# A nanobody against a RelE/StbE toxin

The target is a RelE/StbE family addiction module toxin from Methylopila. The site is a mostly helical surface running from R10 to E43, bordered by the strand residues V3 and Y5.

Target sequence: MIVRYTARARDHLRAIGDHIGQDDPIAAGRVLDRIGQAVSRLEAFPLSGRRGRRRGSYELLVPRLPYIVVYRMREDYVDILGVFHAARHPSTRTKP

Starting nanobody: QVQLQESGGGLVQAGGSLRLSCAASGGTVSTLNVGWFRQAPGKEREFVAASLVIIGISYYADSVRGRFTISRDNAKNTVYLEMNSLKPEDTAVYYCAALGNPRSVDFGEGRIDFWGQGTQVTVSS

A model of the two together, with the target as the first chain:
Amino acid sequence: MIVRYTARARDHLRAIGDHIGQDDPIAAGRVLDRIGQAVSRLEAFPLSGRRGRRRGSYELLVPRLPYIVVYRMREDYVDILGVFHAARHPSTRTKP
Amino acid sequence: QVQLQESGGGLVQAGGSLRLSCAASGGTVSTLNVGWFRQAPGKEREFVAASLVIIGISYYADSVRGRFTISRDNAKNTVYLEMNSLKPEDTAVYYCAALGNPRSVDFGEGRIDFWGQGTQVTVSS
């Protein structure tokens, strides 16, 4: 399957990069790299996330980082709907 | 193999603007993560900006955010750094950098696969 980032997901990632990059732009790139690597695995393993809060959505926890990728599967595409900090995302506040 | 060539550097007065170009050959900018670094005399080379092709965003060092804009022209196989409101502390040699793996966005030192030769930017008071 082919991964596509929505405009909203890109805005979320830009905000993450800008926030971290205020102090350490290299660290910002590394966080974005870790998120991108987790997302790229959805090309081969699109069902590796858990079912999301909304019907038809899925959630992928980024390993070793406090970020959740919310996505949806289409015919040949995995659409990345958003990237959220785990502490601010309702469905993950009760799970590590 | 990808080769990168910077151009557009020069002498400019504080408050002025310049646009740097990074022309690629042996590869296509539409499949490369491209960044800009700079090195002032006596200082370590530092990150300036990056444009991420798959993710589709750009991000910037805090010192240039709001003044510099990175952009792409796929038809010309070129990445630009538009620099506005230039300050004397922006004086440096500017380098274009690229990552060979389009899924890697780690611009950490030692992770850069391709470097340009650099172009001098001098901002006078």

Numbering is sequential along each chain, not by an antibody scheme. All structures and binding outcomes here are computational estimates, and none has been measured. Each mutant is compared with the baseline, the best design so far. Mutations are always in the binder.

## CDR2 and the target's helices

Q: Does Y59→F leave predicted binding better or worse?

A: Worse. Both rings rest against the target's A28, G29 and L32, so the contacts don't explain the loss. The tyrosine hydroxyl may suit this partly polar setting.

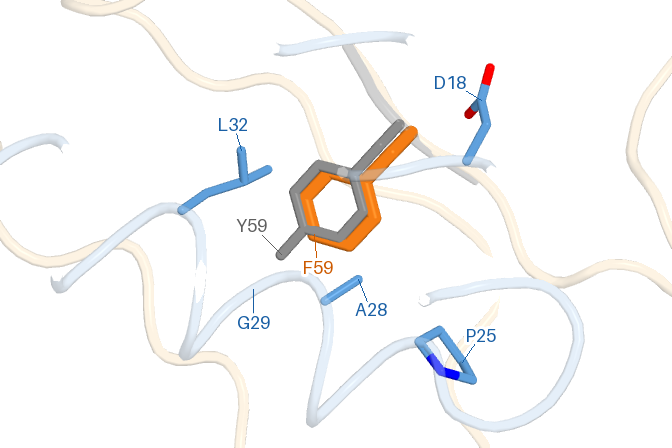
Y59→F near the target's A28, G29 and L32, with the old side chain gray, the new one orange and target residues blue. In every panel, a dashed line is a polar contact in that particular model; some don't hold up in repeat predictions, and the text doesn't count them.

Q: Would a mutant with G56→L and R103→Y lose its grip?

A: Yes, its predicted grip loosens greatly, and it has no reliable pose. In the baseline, G56 grazes the target's R10 and R14, while R103 in CDR3 forms a salt bridge with E43 and a backbone hydrogen bond to Q37. Crowding or lost charge could be responsible.

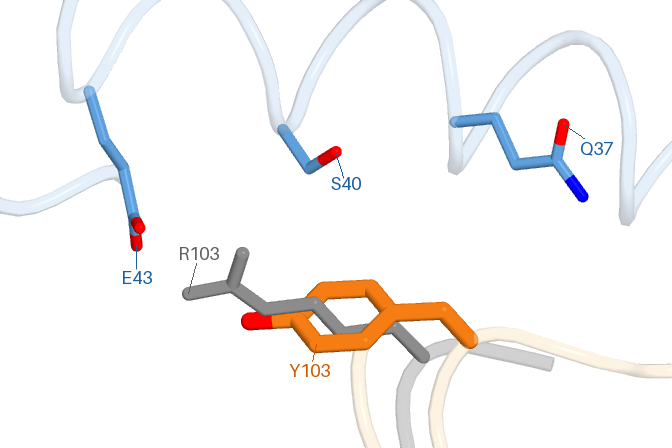
R103→Y beside the target's Q37, S40 and E43.

Q: What would you expect from G56→V alone?

A: Expect much weaker binding, even though valine gains contact with the target's R10. Since both larger residues tried here accompany large losses, the loop may need glycine's small size or backbone freedom.

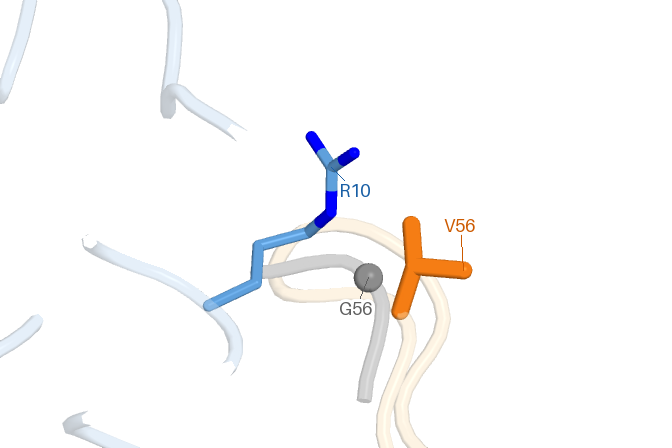
G56→V beside the target's R10.

Q: How does the binder fare with I55→V and I57→W?

A: Far worse in the prediction, with no dependable pose. I55 lies against the target's Y5, and I57 nestles among R10, L13, R14 and L32. Tryptophan may overfill that space, or valine may fall short of Y5.

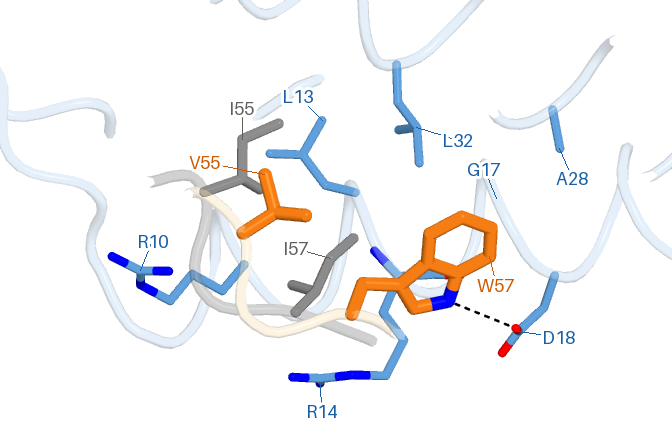
I55→V and I57→W, with the target's R10, L13, R14 and L32.

## CDR3 and CDR2 around R30 and L32

Q: Does the binder keep its hold with D106→Q?

A: No, its predicted hold weakens greatly, and its placement becomes uncertain. D106 lies against the target's R30 and forms a salt bridge with it. Glutamine is longer and neutral, so it probably cannot replace that pairing.

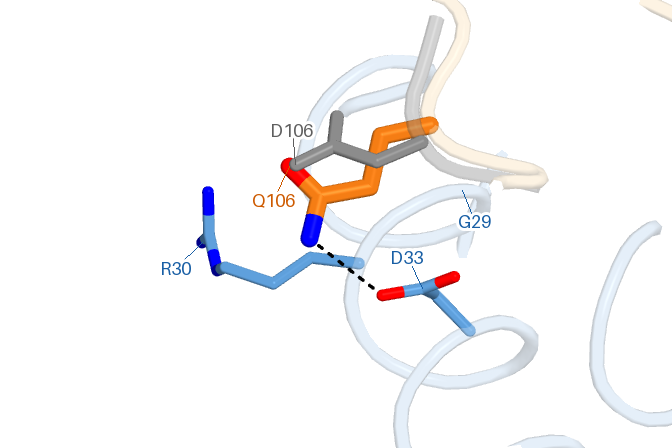
D106→Q near the target's G29, R30 and D33.

Q: What should S104→T with G108→S do?

A: Expect stronger binding, and this becomes the baseline. Position 104 still only brushes the target's D33. Where G108 skimmed I26 and R30, serine donates or accepts hydrogen bonds and now makes one with R30. That bond is a plausible cause, though the two mutations are not separated.

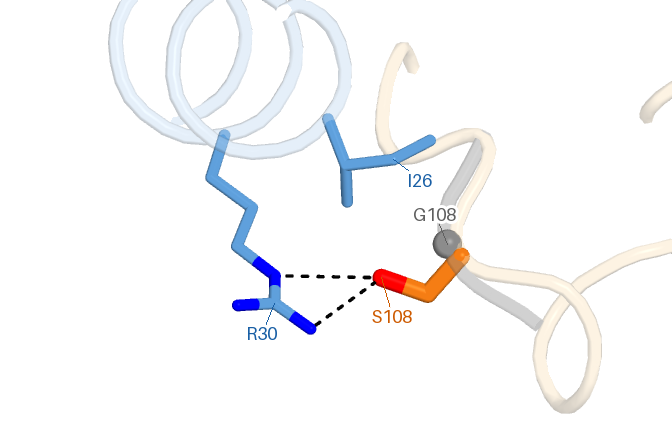
G108→S near the target's I26 and R30.

Q: Is predicted binding better or worse with I57→V and Y59→F?

A: Far worse, and no pose is trustworthy. I57 and Y59 both cover the target's L32. Y59→F was already unfavorable in the starting design, and shortening I57 may add a gap beside L13 and L32.

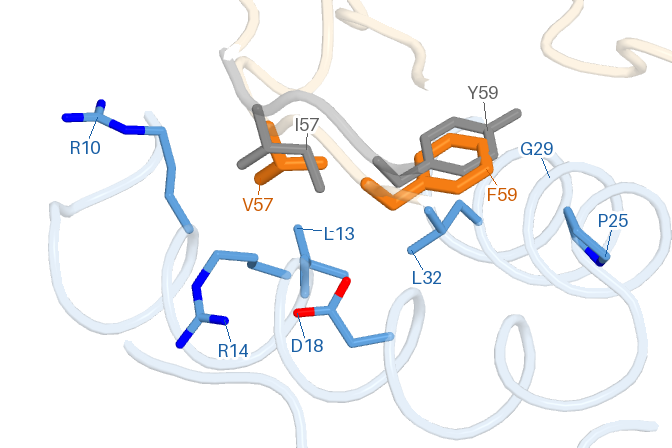
I57→V and Y59→F, with the target's L13, G29 and L32.

## The loops near E43 and D33

Q: Would R103→Y with F107→G loosen the grip?

A: Yes, the modelled grip is far looser, with no convincing pose. Tyrosine cannot keep R103's salt bridge to the target's E43. F107 scarcely reaches I26, but its ring may support the loop, so either mutation could matter.

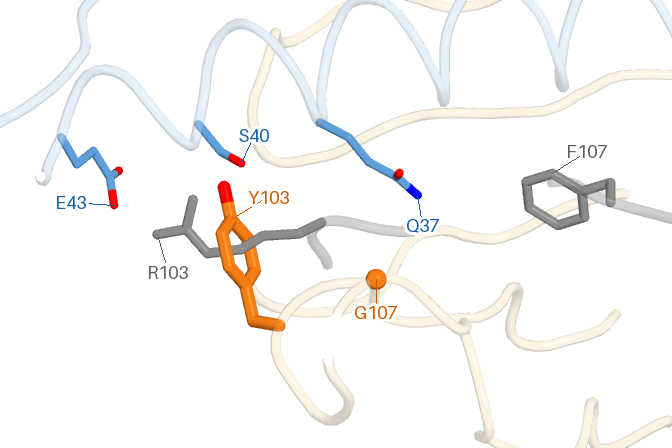
R103→Y and F107→G, laid onto the baseline's pose, with the target's Q37, S40 and E43.

Q: What would you expect from I54→R?

A: Expect weaker binding. Arginine trades a faint contact with the target's Y5 for a salt bridge with E43, and the binder's L52 meets L32. However, I57 loses contact with R14, which may help offset those gains.

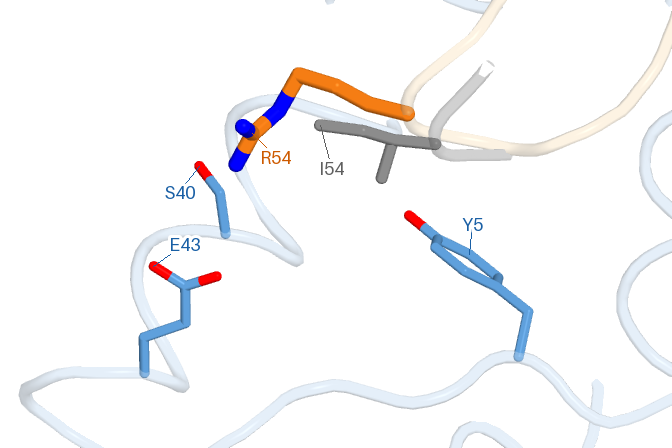
I54→R near the target's Y5, S40 and E43.

Q: Is I54→R together with V105→N better or worse?

A: Better, by prediction, and both are carried forward. The R54 bridge to the target's E43 and the L52 contact with L32 appear again. N105 gives up valine's contact with G29 but keeps its contact and backbone hydrogen bond with D33.

Since I54→R alone fares worse, V105→N makes the difference in this pairing, perhaps because an amide suits the charged D33. The binder's D106 also moves against D33, despite their like charges.

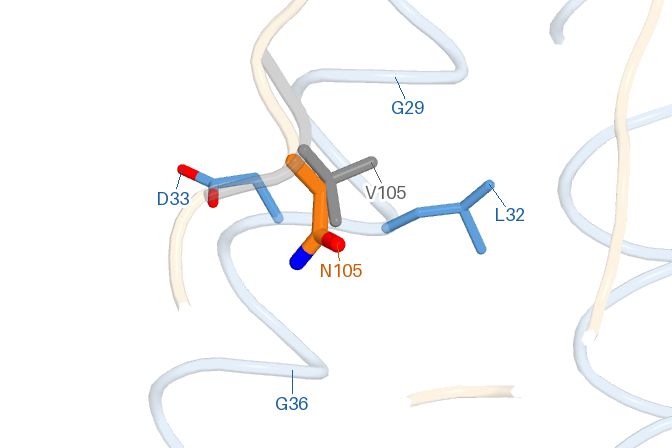
V105→N among the target's G29, L32, D33 and G36.

Q: Does the grip survive R103→N with D106→N?

A: It is predicted to loosen greatly. The salt bridges to the target's E43 and R30 from these positions both vanish, and the asparagines make only glancing contacts. Any relief of repulsion between D106 and D33 seems too small to compensate.

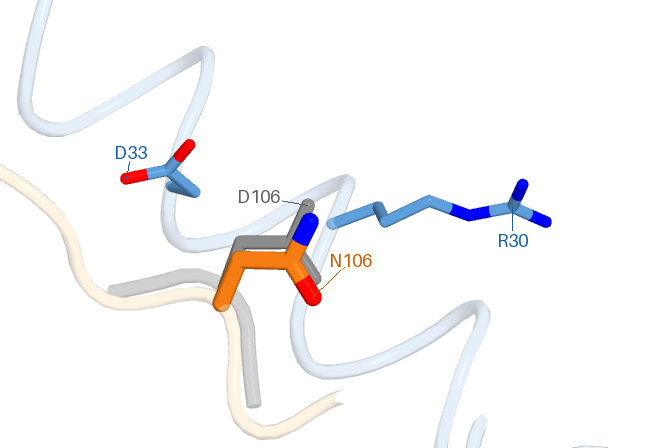
D106→N near the target's R30 and D33.

## CDR3 and its neighbors along the helix

Q: What is likely to follow from S108→W?

A: Expect weaker binding. Tryptophan leans on the target's R30 in place of serine's hydrogen bond, and the pose shifts, probably to fit the ring. The binder's R54 and R103 both lose E43, with R54 turning to D33, and framework residue F47 leaves I26.

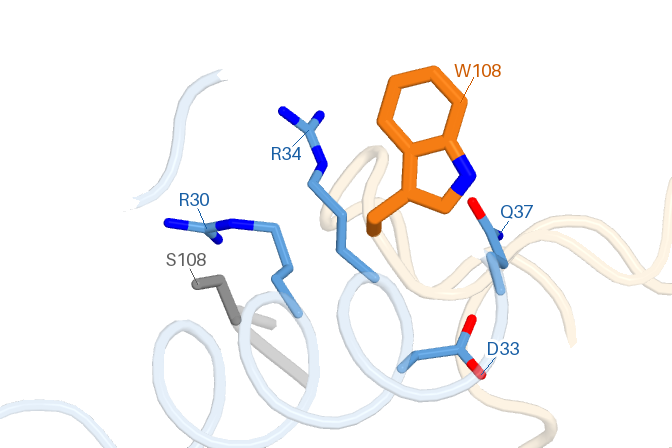
S108→W with the target's R30, D33, R34 and Q37, and the old binder laid onto the new pose.

Q: Is it better or worse to revert with T104→S and S108→G?

A: Worse, in the model. Position 104 remains marginal, and the hydrogen bond to the target's R30 disappears, although R103 regains its backbone bond to Q37. This fits a useful role for S108, again without isolating it.

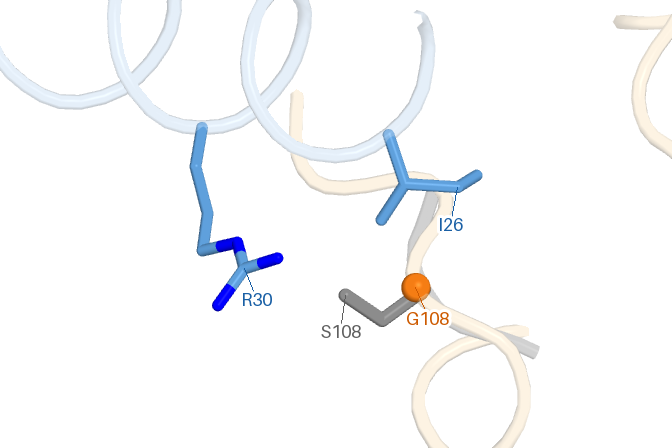
S108→G near the target's I26 and R30.

Q: Would I55→A with S108→E cost the binder its hold?

A: Yes, the computed hold is much weaker. A55 still touches the target's Y5, and E108 gains a salt bridge with R30 and contact with I26, while the binder's F47 loses I26. Alanine may bury too little surface, or glutamate may displace F47.

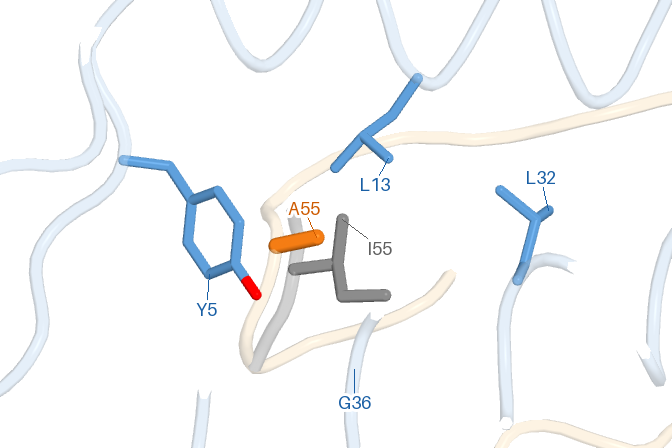
I55→A near the target's Y5, L13, L32 and G36.

Q: What would you expect from R111→E?

A: Expect weaker binding, although neither residue steadily contacts the target. The binder's D106 moves off the target's D33, so reversing the charge may act indirectly through the shape of CDR3.

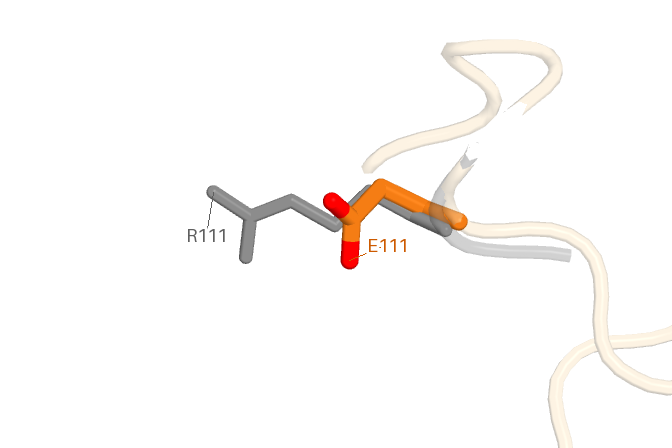
R111→E, with no target residue close enough to be drawn.

Q: Does T104→I make predicted binding better or worse?

A: Better, and it joins the baseline. Threonine grazes the target's D33 and Q37, and isoleucine grazes only D33, so the contacts offer no explanation. The larger nonpolar side chain might steady the loop.

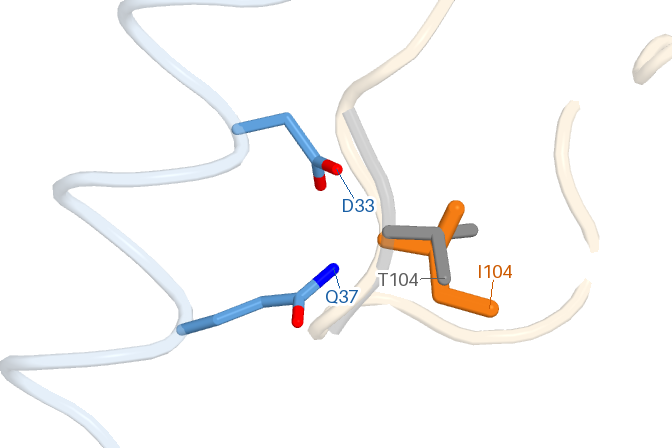
T104→I near the target's D33 and Q37.

Q: Would N105→Y weaken the grip?

A: Yes, the predicted grip loosens. Tyrosine keeps the backbone hydrogen bond to the target's D33 and adds contact with L32 and G36, while the binder's I55 reaches L13 and Y59 reaches A28. Despite this extra packing, a compact polar side chain may suit the spot better.

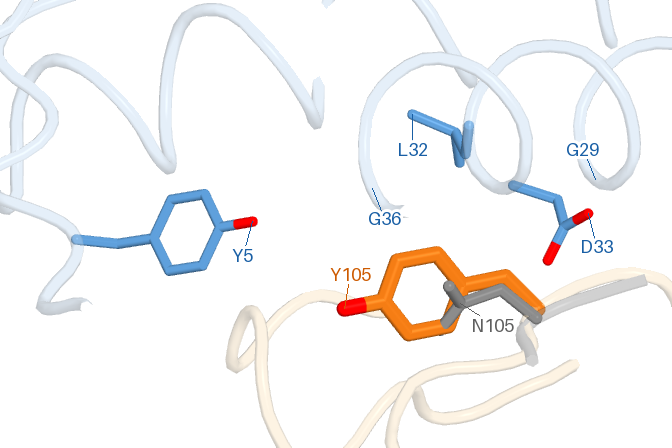
N105→Y among the target's L32, D33 and G36.

## The whole interface

The best design carries I54→R, S104→I, V105→N and G108→S. It is predicted to bind far better than the start, with a confidently modelled interface.

Final nanobody: QVQLQESGGGLVQAGGSLRLSCAASGGTVSTLNVGWFRQAPGKEREFVAASLVRIGISYYADSVRGRFTISRDNAKNTVYLEMNSLKPEDTAVYYCAALGNPRINDFSEGRIDFWGQGTQVTVSS

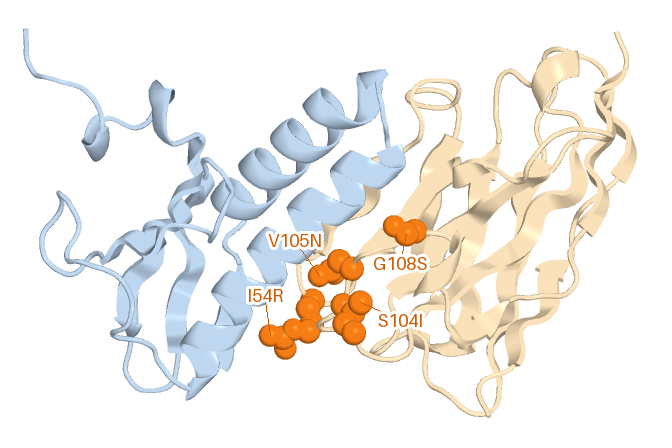
The final complex, with the target pale blue, the binder pale orange and side chains that differ from the start as orange spheres.

The predictions favor a largely nonpolar CDR2, with I55 on the target's Y5, I57 among R10, L13, R14 and L32, and Y59 over G29 and L32, plus glycine at 56. The framework contributes F47 on P25 and I26, D62 on Q22 and an R65 salt bridge to D18, though none of these three was mutated.

The target's charged patch appears to want arginines at binder positions 54 and 103 facing E43, with R54 favored only alongside N105 at D33, and a small hydrogen-bonding serine at 108 for R30. Aspartate remains favored at 106, even though its R30 bridge is absent from the final model. Isoleucine at 104 and arginine at 111 are preferred despite little or no target contact.

The predictions argue against bulk at 56, large rings at 105 and 108, removing the hydroxyl at 59, neutralizing 106 and reversing the charge at 111. Mutants that replace I55, I57 or R103 also fare poorly, though always with a second mutation. An added contact or salt bridge does not by itself ensure stronger predicted binding.